# Side-chain swaps in a nanobody against a Nannocystis DUF4398 protein

A leucine near the end of a helix marked the modelled site on the target, a DUF4398 domain-containing protein from Nannocystis. All structures and effects on binding described here came from computation rather than experiment.

Target sequence: MPRLSLGLWLVLVFACGESPREVYTQGMKAEGEAERGPCKLVFDPQIGQNVISGDQIQSCLKGQEEALALYDKASALGLKDLDFERTRERARERAKRLQGMLTTLRELEQPEYPGGKAP

Starting nanobody (the binder): EVQLVESGGGLVQPGRSLTLSCAASGFTVSNYAMGWYRQAPGKQRELVAAIEGVVLDYADSVKGRFTISRDNAKNSIYLQMNSLRPEDTALYYCALLVKVIRGGRLESEHYWGQGTQVTVSS

Predicted starting complex, target first:
Amino acid sequence: MPRLSLGLWLVLVFACGESPREVYTQGMKAEGEAERGPCKLVFDPQIGQNVISGDQIQSCLKGQEEALALYDKASALGLKDLDFERTRERARERAKRLQGMLTTLRELEQPEYPGGKAP
Amino acid sequence: EVQLVESGGGLVQPGRSLTLSCAASGFTVSNYAMGWYRQAPGKQRELVAAIEGVVLDYADSVKGRFTISRDNAKNSIYLQMNSLRPEDTALYYCALLVKVIRGGRLESEHYWGQGTQVTVSS
Repeated sequence: MPRLSLGLWLVLVFACGESPREVYTQGMKAEGEAERGPCKLVFDPQIGQNVISGDQIQSCLKGQEEALALYDKASALGLKDLDFERTRERARERAKRLQGMLTTLRELEQPEYPGGKAP
Repeated sequence: EVQLVESGGGLVQPGRSLTLSCAASGFTVSNYAMGWYRQAPGKQRELVAAIEGVVLDYADSVKGRFTISRDNAKNSIYLQMNSLRPEDTALYYCALLVKVIRGGRLESEHYWGQGTQVTVSS
């Protein structure tokens, strides 16, 4: 068969949407970009330890939520293997932890006395 | 009993440095969100710096000049203040943020120290 039929097949494959495995791979790529980017702790020489700022936490959470959304999509498309399910659950736990950190920062940044007491 | 005791304030010239200390008792500082706040006469109390775990946050007016840190062995947090300006003059407070259940709802409370005065003047 001429190469036209192979080229037509490739065009149809790309036009027919994403497999569960491809969507999972996209999620892992998004997670890795977040982990190497805004989620990465950075050594602060003035403090002498690895730290992350509130602005970085916001960006980190956005990247982790993008990855989780892709994992949820892969699950909806039928992906069920054990490694995938572990990856998805760990991503959910990270996002929850990051959301908790942001909530605490917002409460610290509001310097009023809502329900607080002096010692 | 939760106690927060600030120290290290004083009168200094512009451009100089001070280190504030907050000795905590009744809880372990590494387990909680804590911060430094300041209140100048006639102004509202404002967050200066906060720490929880590895997360740090600073007010824009002090970024690059002030550094919060924690010493778990001494159960203390610190505020290193460099390049002090007259507008940094304020009463500085250490604070602890705790989550409590009140009336079936999860709420947040600040516990405050008594404060330590920082005055920046020629």

Numbering is sequential along each chain, not by antibody convention. Initially that leucine, target Leu108, lay against binder Leu47 and Leu97 and accepted a backbone hydrogen bond from binder Tyr37. The binder's CDR2 loop paired with the target strand around Ile52, while CDR3 met target Glu107.

(1) Binder lysine 99 to glycine, with glutamate 109 to asparagine: predicted to be a worse binder. In CDR3, Lys99 had formed a salt bridge with target Glu107, whereas binder Glu109 had no consistent partner. The candidate could not be placed reliably on the target. Losing the charge pair was a plausible cause, although the swaps were not separated.

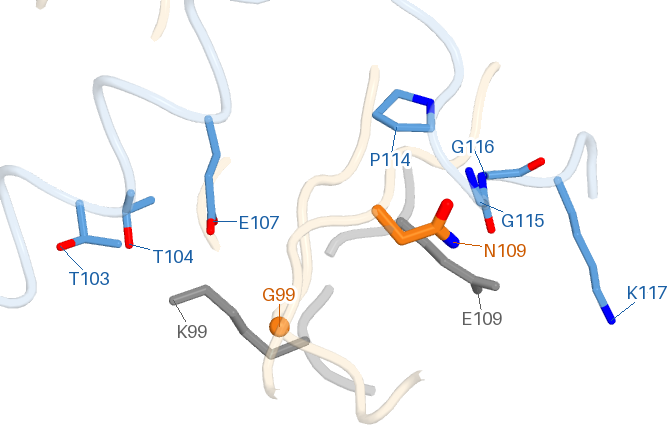
Lysine 99 to glycine and glutamate 109 to asparagine, overlaid on the earlier pose near target Glu107 and Lys117, with old side chains gray, new ones orange and target residues blue. The close-ups each come from a single predicted structure, whose polar contacts are dashed; the text goes by what most predictions agree on, which may be fewer bonds.

(2) The candidate changing lysine 99 to isoleucine and tyrosine 111 to glutamate behaved in the model as a compromised binder. Isoleucine could not pair with target Glu107, and glutamate replaced a CDR3 ring that had rested on target Pro119. No dependable pose emerged, and either swap may have been responsible.

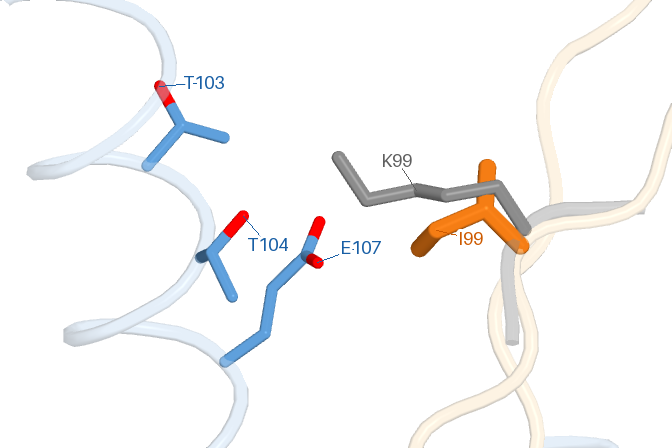
Lysine 99 to isoleucine, overlaid on the earlier pose near target Thr104 and Glu107.

(3) Changing methionine 34 to tyrosine and tyrosine 58 to tryptophan reduced predicted target engagement. Met34 in CDR1 had only grazed target Leu108, as had Tyr58 in CDR2 target Ile47. Larger rings may have been hard to accommodate, but such marginal contacts did not explain why the pose became uncertain.

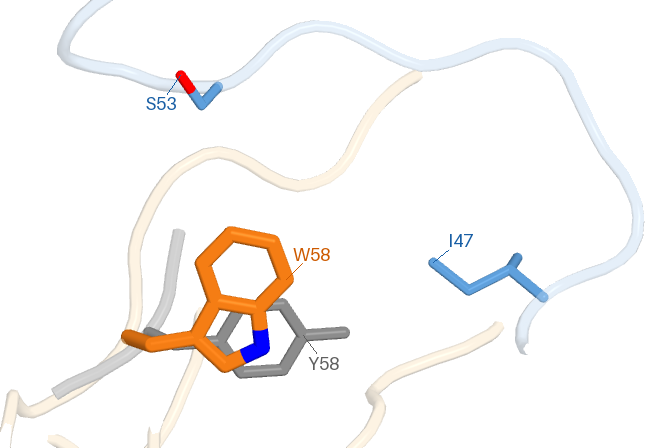
Tyrosine 58 to tryptophan, overlaid on the earlier pose near target Ile47 and Ser53.

(4) Leucine 56 to aspartate, with arginine 102 to lysine: expected to bind less well. In CDR2, Leu56 had covered target Ile47 and Val51 while its backbone bonded to target Ile52 and Gly54; Arg102 in CDR3 had no regular contact. The candidate lacked a convincing placement, perhaps because a carboxylate is costly to bury against hydrophobic side chains.

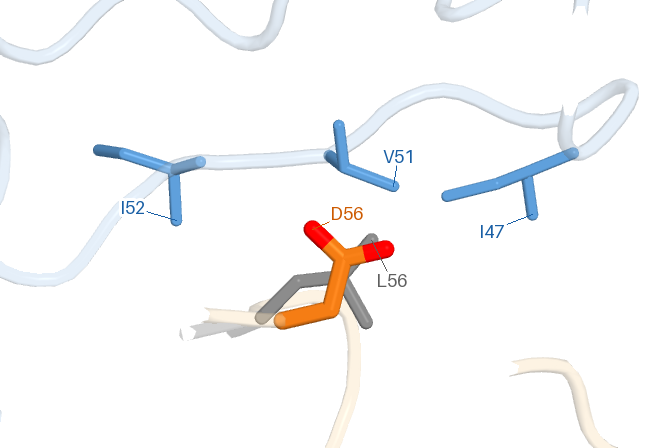
Leucine 56 to aspartate, overlaid on the earlier pose near target Ile47 and Val51.

(5) The candidate with lysine 99 to leucine alone was modelled as an impaired binder. Its position on the target was unresolved. Leucine offers bulk but neither charge nor a side-chain hydrogen bond, suggesting that target Glu107 needed a polar partner here. The starting nanobody remained the working design.

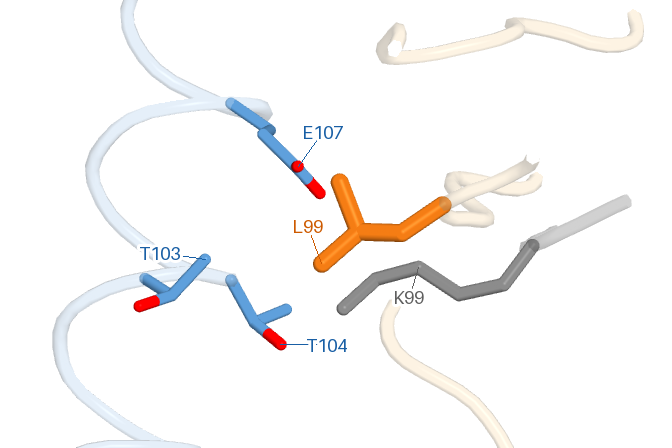
Lysine 99 to leucine, overlaid on the earlier pose near target Thr104 and Glu107.

(6) Changing histidine 110 to phenylalanine improved predicted engagement relative to the working design. In CDR3, His110 had merely brushed target Glu107, Leu108, Gln110 and Glu112. Phenylalanine settled against target Leu108 and Pro111, nonpolar surfaces likely to suit its hydrophobic ring. Binder Tyr111 lost its contact with target Pro119, but the swap was kept.

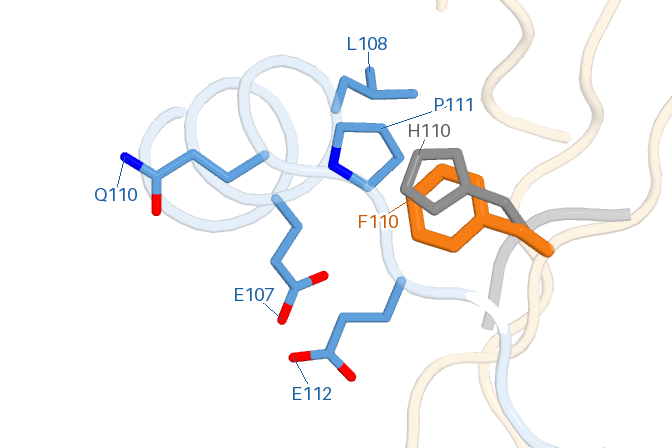
Histidine 110 to phenylalanine, with target Leu108, Pro111 and Glu112.

(7) Asparagine 31 to aspartate, with leucine 56 to isoleucine: predicted to be a better binder. Position 31 in CDR1 had no stable contact before or after. Ile56 still covered target Ile47 and Val51 and bonded to the Ile52 backbone, though not to Gly54 in this model, and binder Val55 gained contact with target Met101. The contacts offered no clear explanation; both swaps were carried forward.

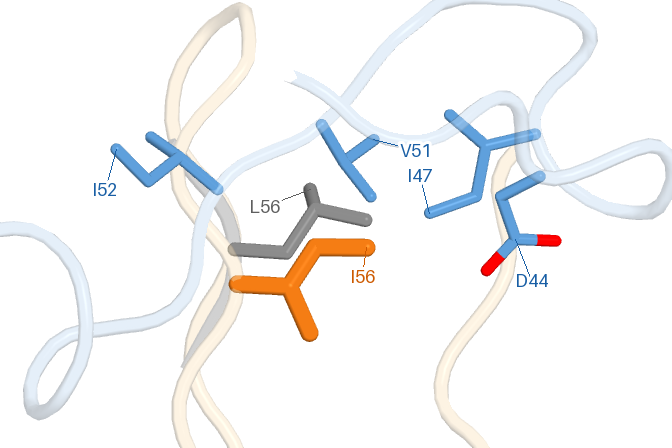
Leucine 56 to isoleucine, with target Ile47, Val51 and Ile52.

(8) The candidate changing leucine 97 to alanine and phenylalanine 110 to histidine behaved computationally as a weaker binder. Both CDR3 positions stopped packing against target Leu108, although His110 still met target Pro111. Target Glu107 also lost its bonds to binder Lys99 and Ser108. Uncovering the target leucine probably mattered, but neither swap could be blamed alone.

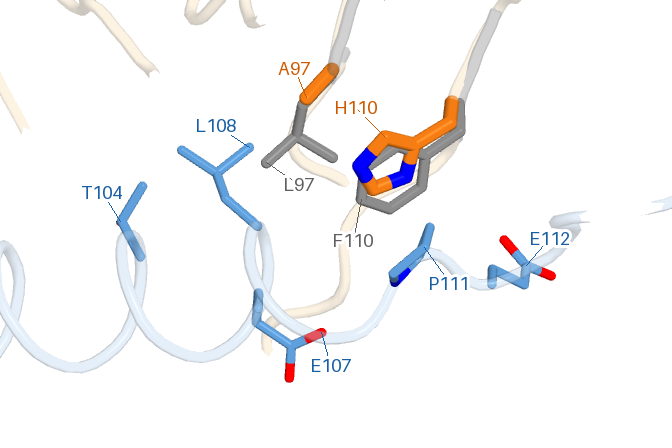
Leucine 97 to alanine and phenylalanine 110 to histidine, with target Glu107, Leu108 and Pro111.

(9) With aspartate 57 to threonine, computed engagement rose above that of the working design. Asp57 in CDR2 had hydrogen-bonded to the backbone of target Gly54 but sat near the like-charged target Glu109. Threonine instead lay against target Leu105, and binder Glu52 reached target Thr104. Relief of repulsion and added packing probably outweighed the lost bond, and the swap was retained.

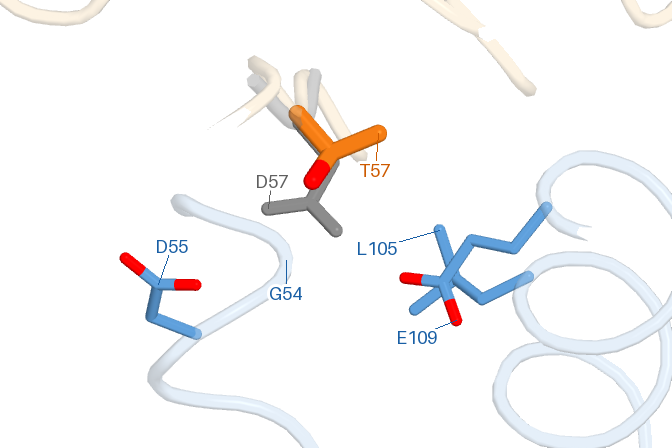
Aspartate 57 to threonine, with target Gly54, Leu105 and Glu109.

(10) Valine 55 to methionine, with isoleucine 56 to tyrosine: expected to bind better. Met55 kept contact with target Ile57 and Leu105, exchanging Met101 for Gly54. Tyr56 extended beyond target Ile47 and Val51 to Ile52 and Ser53, with backbone pairing intact. Binder Ala50 also met target Leu108, and binder Arg70 bonded to the backbone of target Ile47. The larger side chains seemed to cover this surface more fully, and both entered the working design.

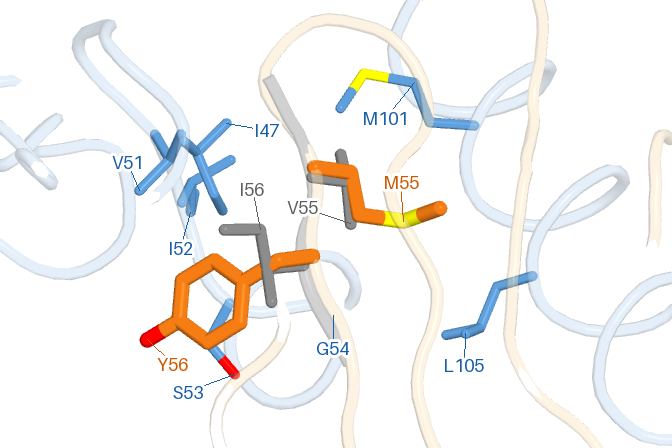
Valine 55 to methionine and isoleucine 56 to tyrosine, with target Ile47, Val51, Ser53 and Leu105.

(11) The valine 54 to asparagine candidate was modelled as a compromised binder. This CDR2 position kept its backbone bond with target Ile52 and newly touched target Gln49. However, hydrogen bonds from binder Gly53 to target Gln49 and from binder Arg70 to target Ile47 disappeared. Asparagine may have disturbed its neighbours more than added packing could offset.

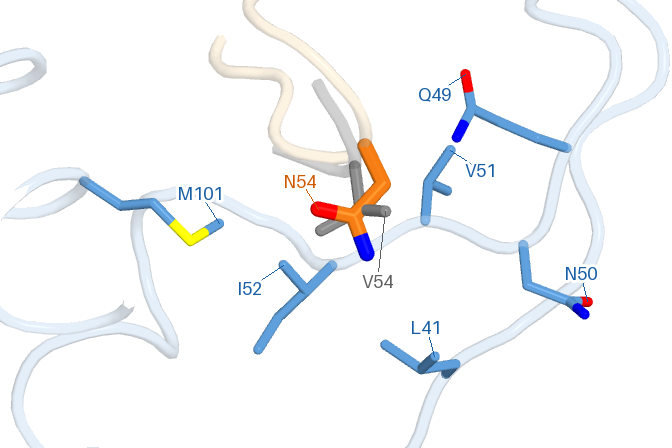
Valine 54 to asparagine, with target Gln49, Asn50 and Ile52.

(12) Changing alanine 33 to isoleucine and tyrosine 56 to glutamine sharply reduced predicted engagement. Ile33 in CDR1 packed against target Leu108, which alanine had only skimmed. Gln56 kept the backbone pairing and bonded to target Asp44, but gave up packing against target Ile52 and Ser53. Binder Asp60 also approached the like-charged target Asp55. Losing the ring may have been costly, though its effect was not isolated.

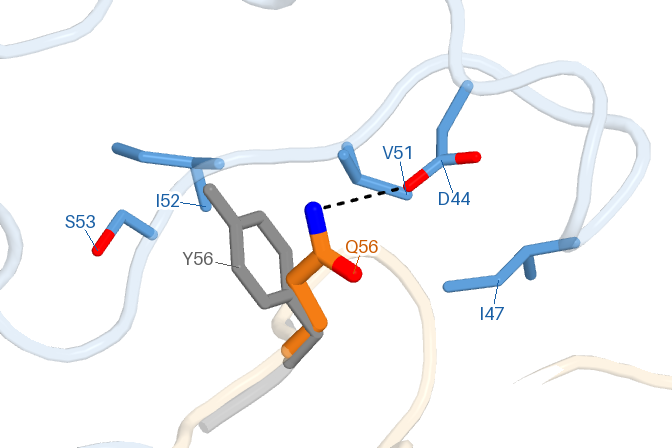
Tyrosine 56 to glutamine, with target Asp44, Ile52 and Ser53.

(13) The lysine 99 to histidine candidate behaved in the model as a binder roughly equivalent to the working design. A hydrogen bond to target Glu107 replaced lysine's salt bridge there and its bond to target Thr104. Unlike glycine, isoleucine or leucine, histidine offered a polar partner, which apparently sufficed in this background. The working design kept Lys99.

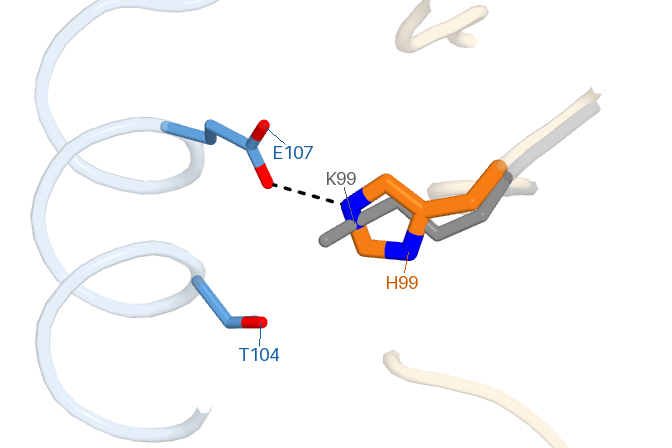
Lysine 99 to histidine, with target Thr104 and Glu107.

(14) Methionine 55 to valine: predicted to be a much worse binder. Valine touched target Ile57, Met101 and Leu105 but not Gly54. Binder Glu52 lost contact with target Thr104, and framework Ser69 and Arg70 lost packing and a backbone bond, respectively, with target Gln46. This reversal isolated a contribution from methionine, whose longer, flexible side chain may have helped seat the surrounding interface.

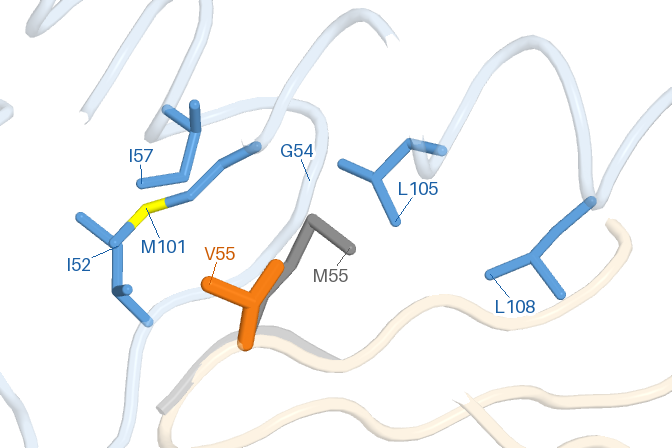
Methionine 55 to valine, with target Gly54, Ile57, Met101 and Leu105.

(15) With phenylalanine 110 to leucine, computed engagement fell far below that of the working design. Leucine stayed against target Pro111 but no longer covered target Leu108. CDR3 gained contacts with target Gly115 and Lys117, while binder Arg45 and Trp112 released target Tyr113. Hydrophobicity alone seemed insufficient, since leucine, like histidine, failed to span target Leu108 and Pro111.

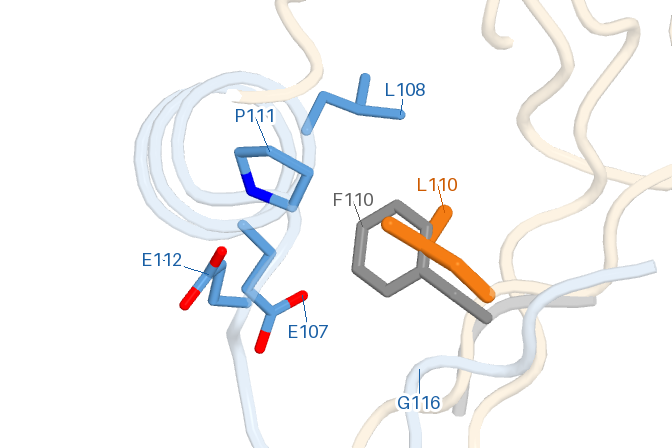
Phenylalanine 110 to leucine, with target Leu108, Pro111 and Gly116.

The best design overall was candidate 10, predicted to bind far better than the starting nanobody. It differed by Asp31, Met55, Tyr56, Thr57 and Phe110.

Final sequence: EVQLVESGGGLVQPGRSLTLSCAASGFTVSDYAMGWYRQAPGKQRELVAAIEGVMYTYADSVKGRFTISRDNAKNSIYLQMNSLRPEDTALYYCALLVKVIRGGRLESEFYWGQGTQVTVSS

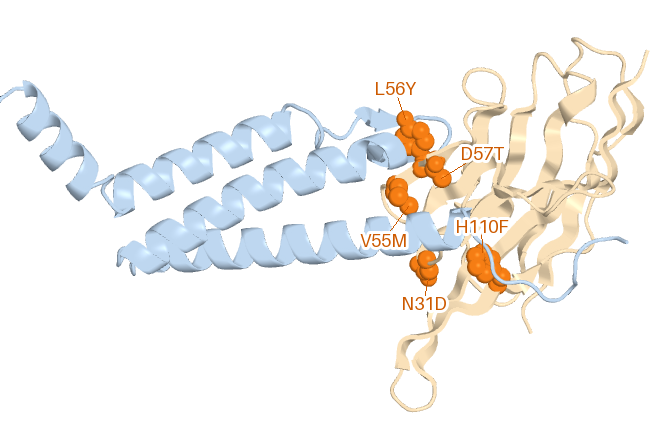
The final complex, with the target pale blue, the binder pale orange and side chains differing from the start as orange spheres.

The predictions favored a binder that enclosed target Leu108 while pairing with the target strand. Around the leucine, this meant hydrophobic residues at binder positions 47 and 97, a hydrogen bond from Tyr37, and a nonpolar aromatic ring at 110 that also reached target Pro111. Along CDR2, they favored valine over asparagine at 54, methionine's length at 55 and neutral threonine at 57. Tyrosine appeared to suit 56, although that position never changed alone. Binder position 99 called for a polar partner for target Glu107, either lysine or histidine. The predictions argued against nonpolar residues at 99, shortening 55, replacing the phenyl ring at 110 and placing negative charge near target Glu109. Less certainly, since the evidence came from paired swaps, they also disfavored alanine at binder position 97 and aspartate or glutamine at 56.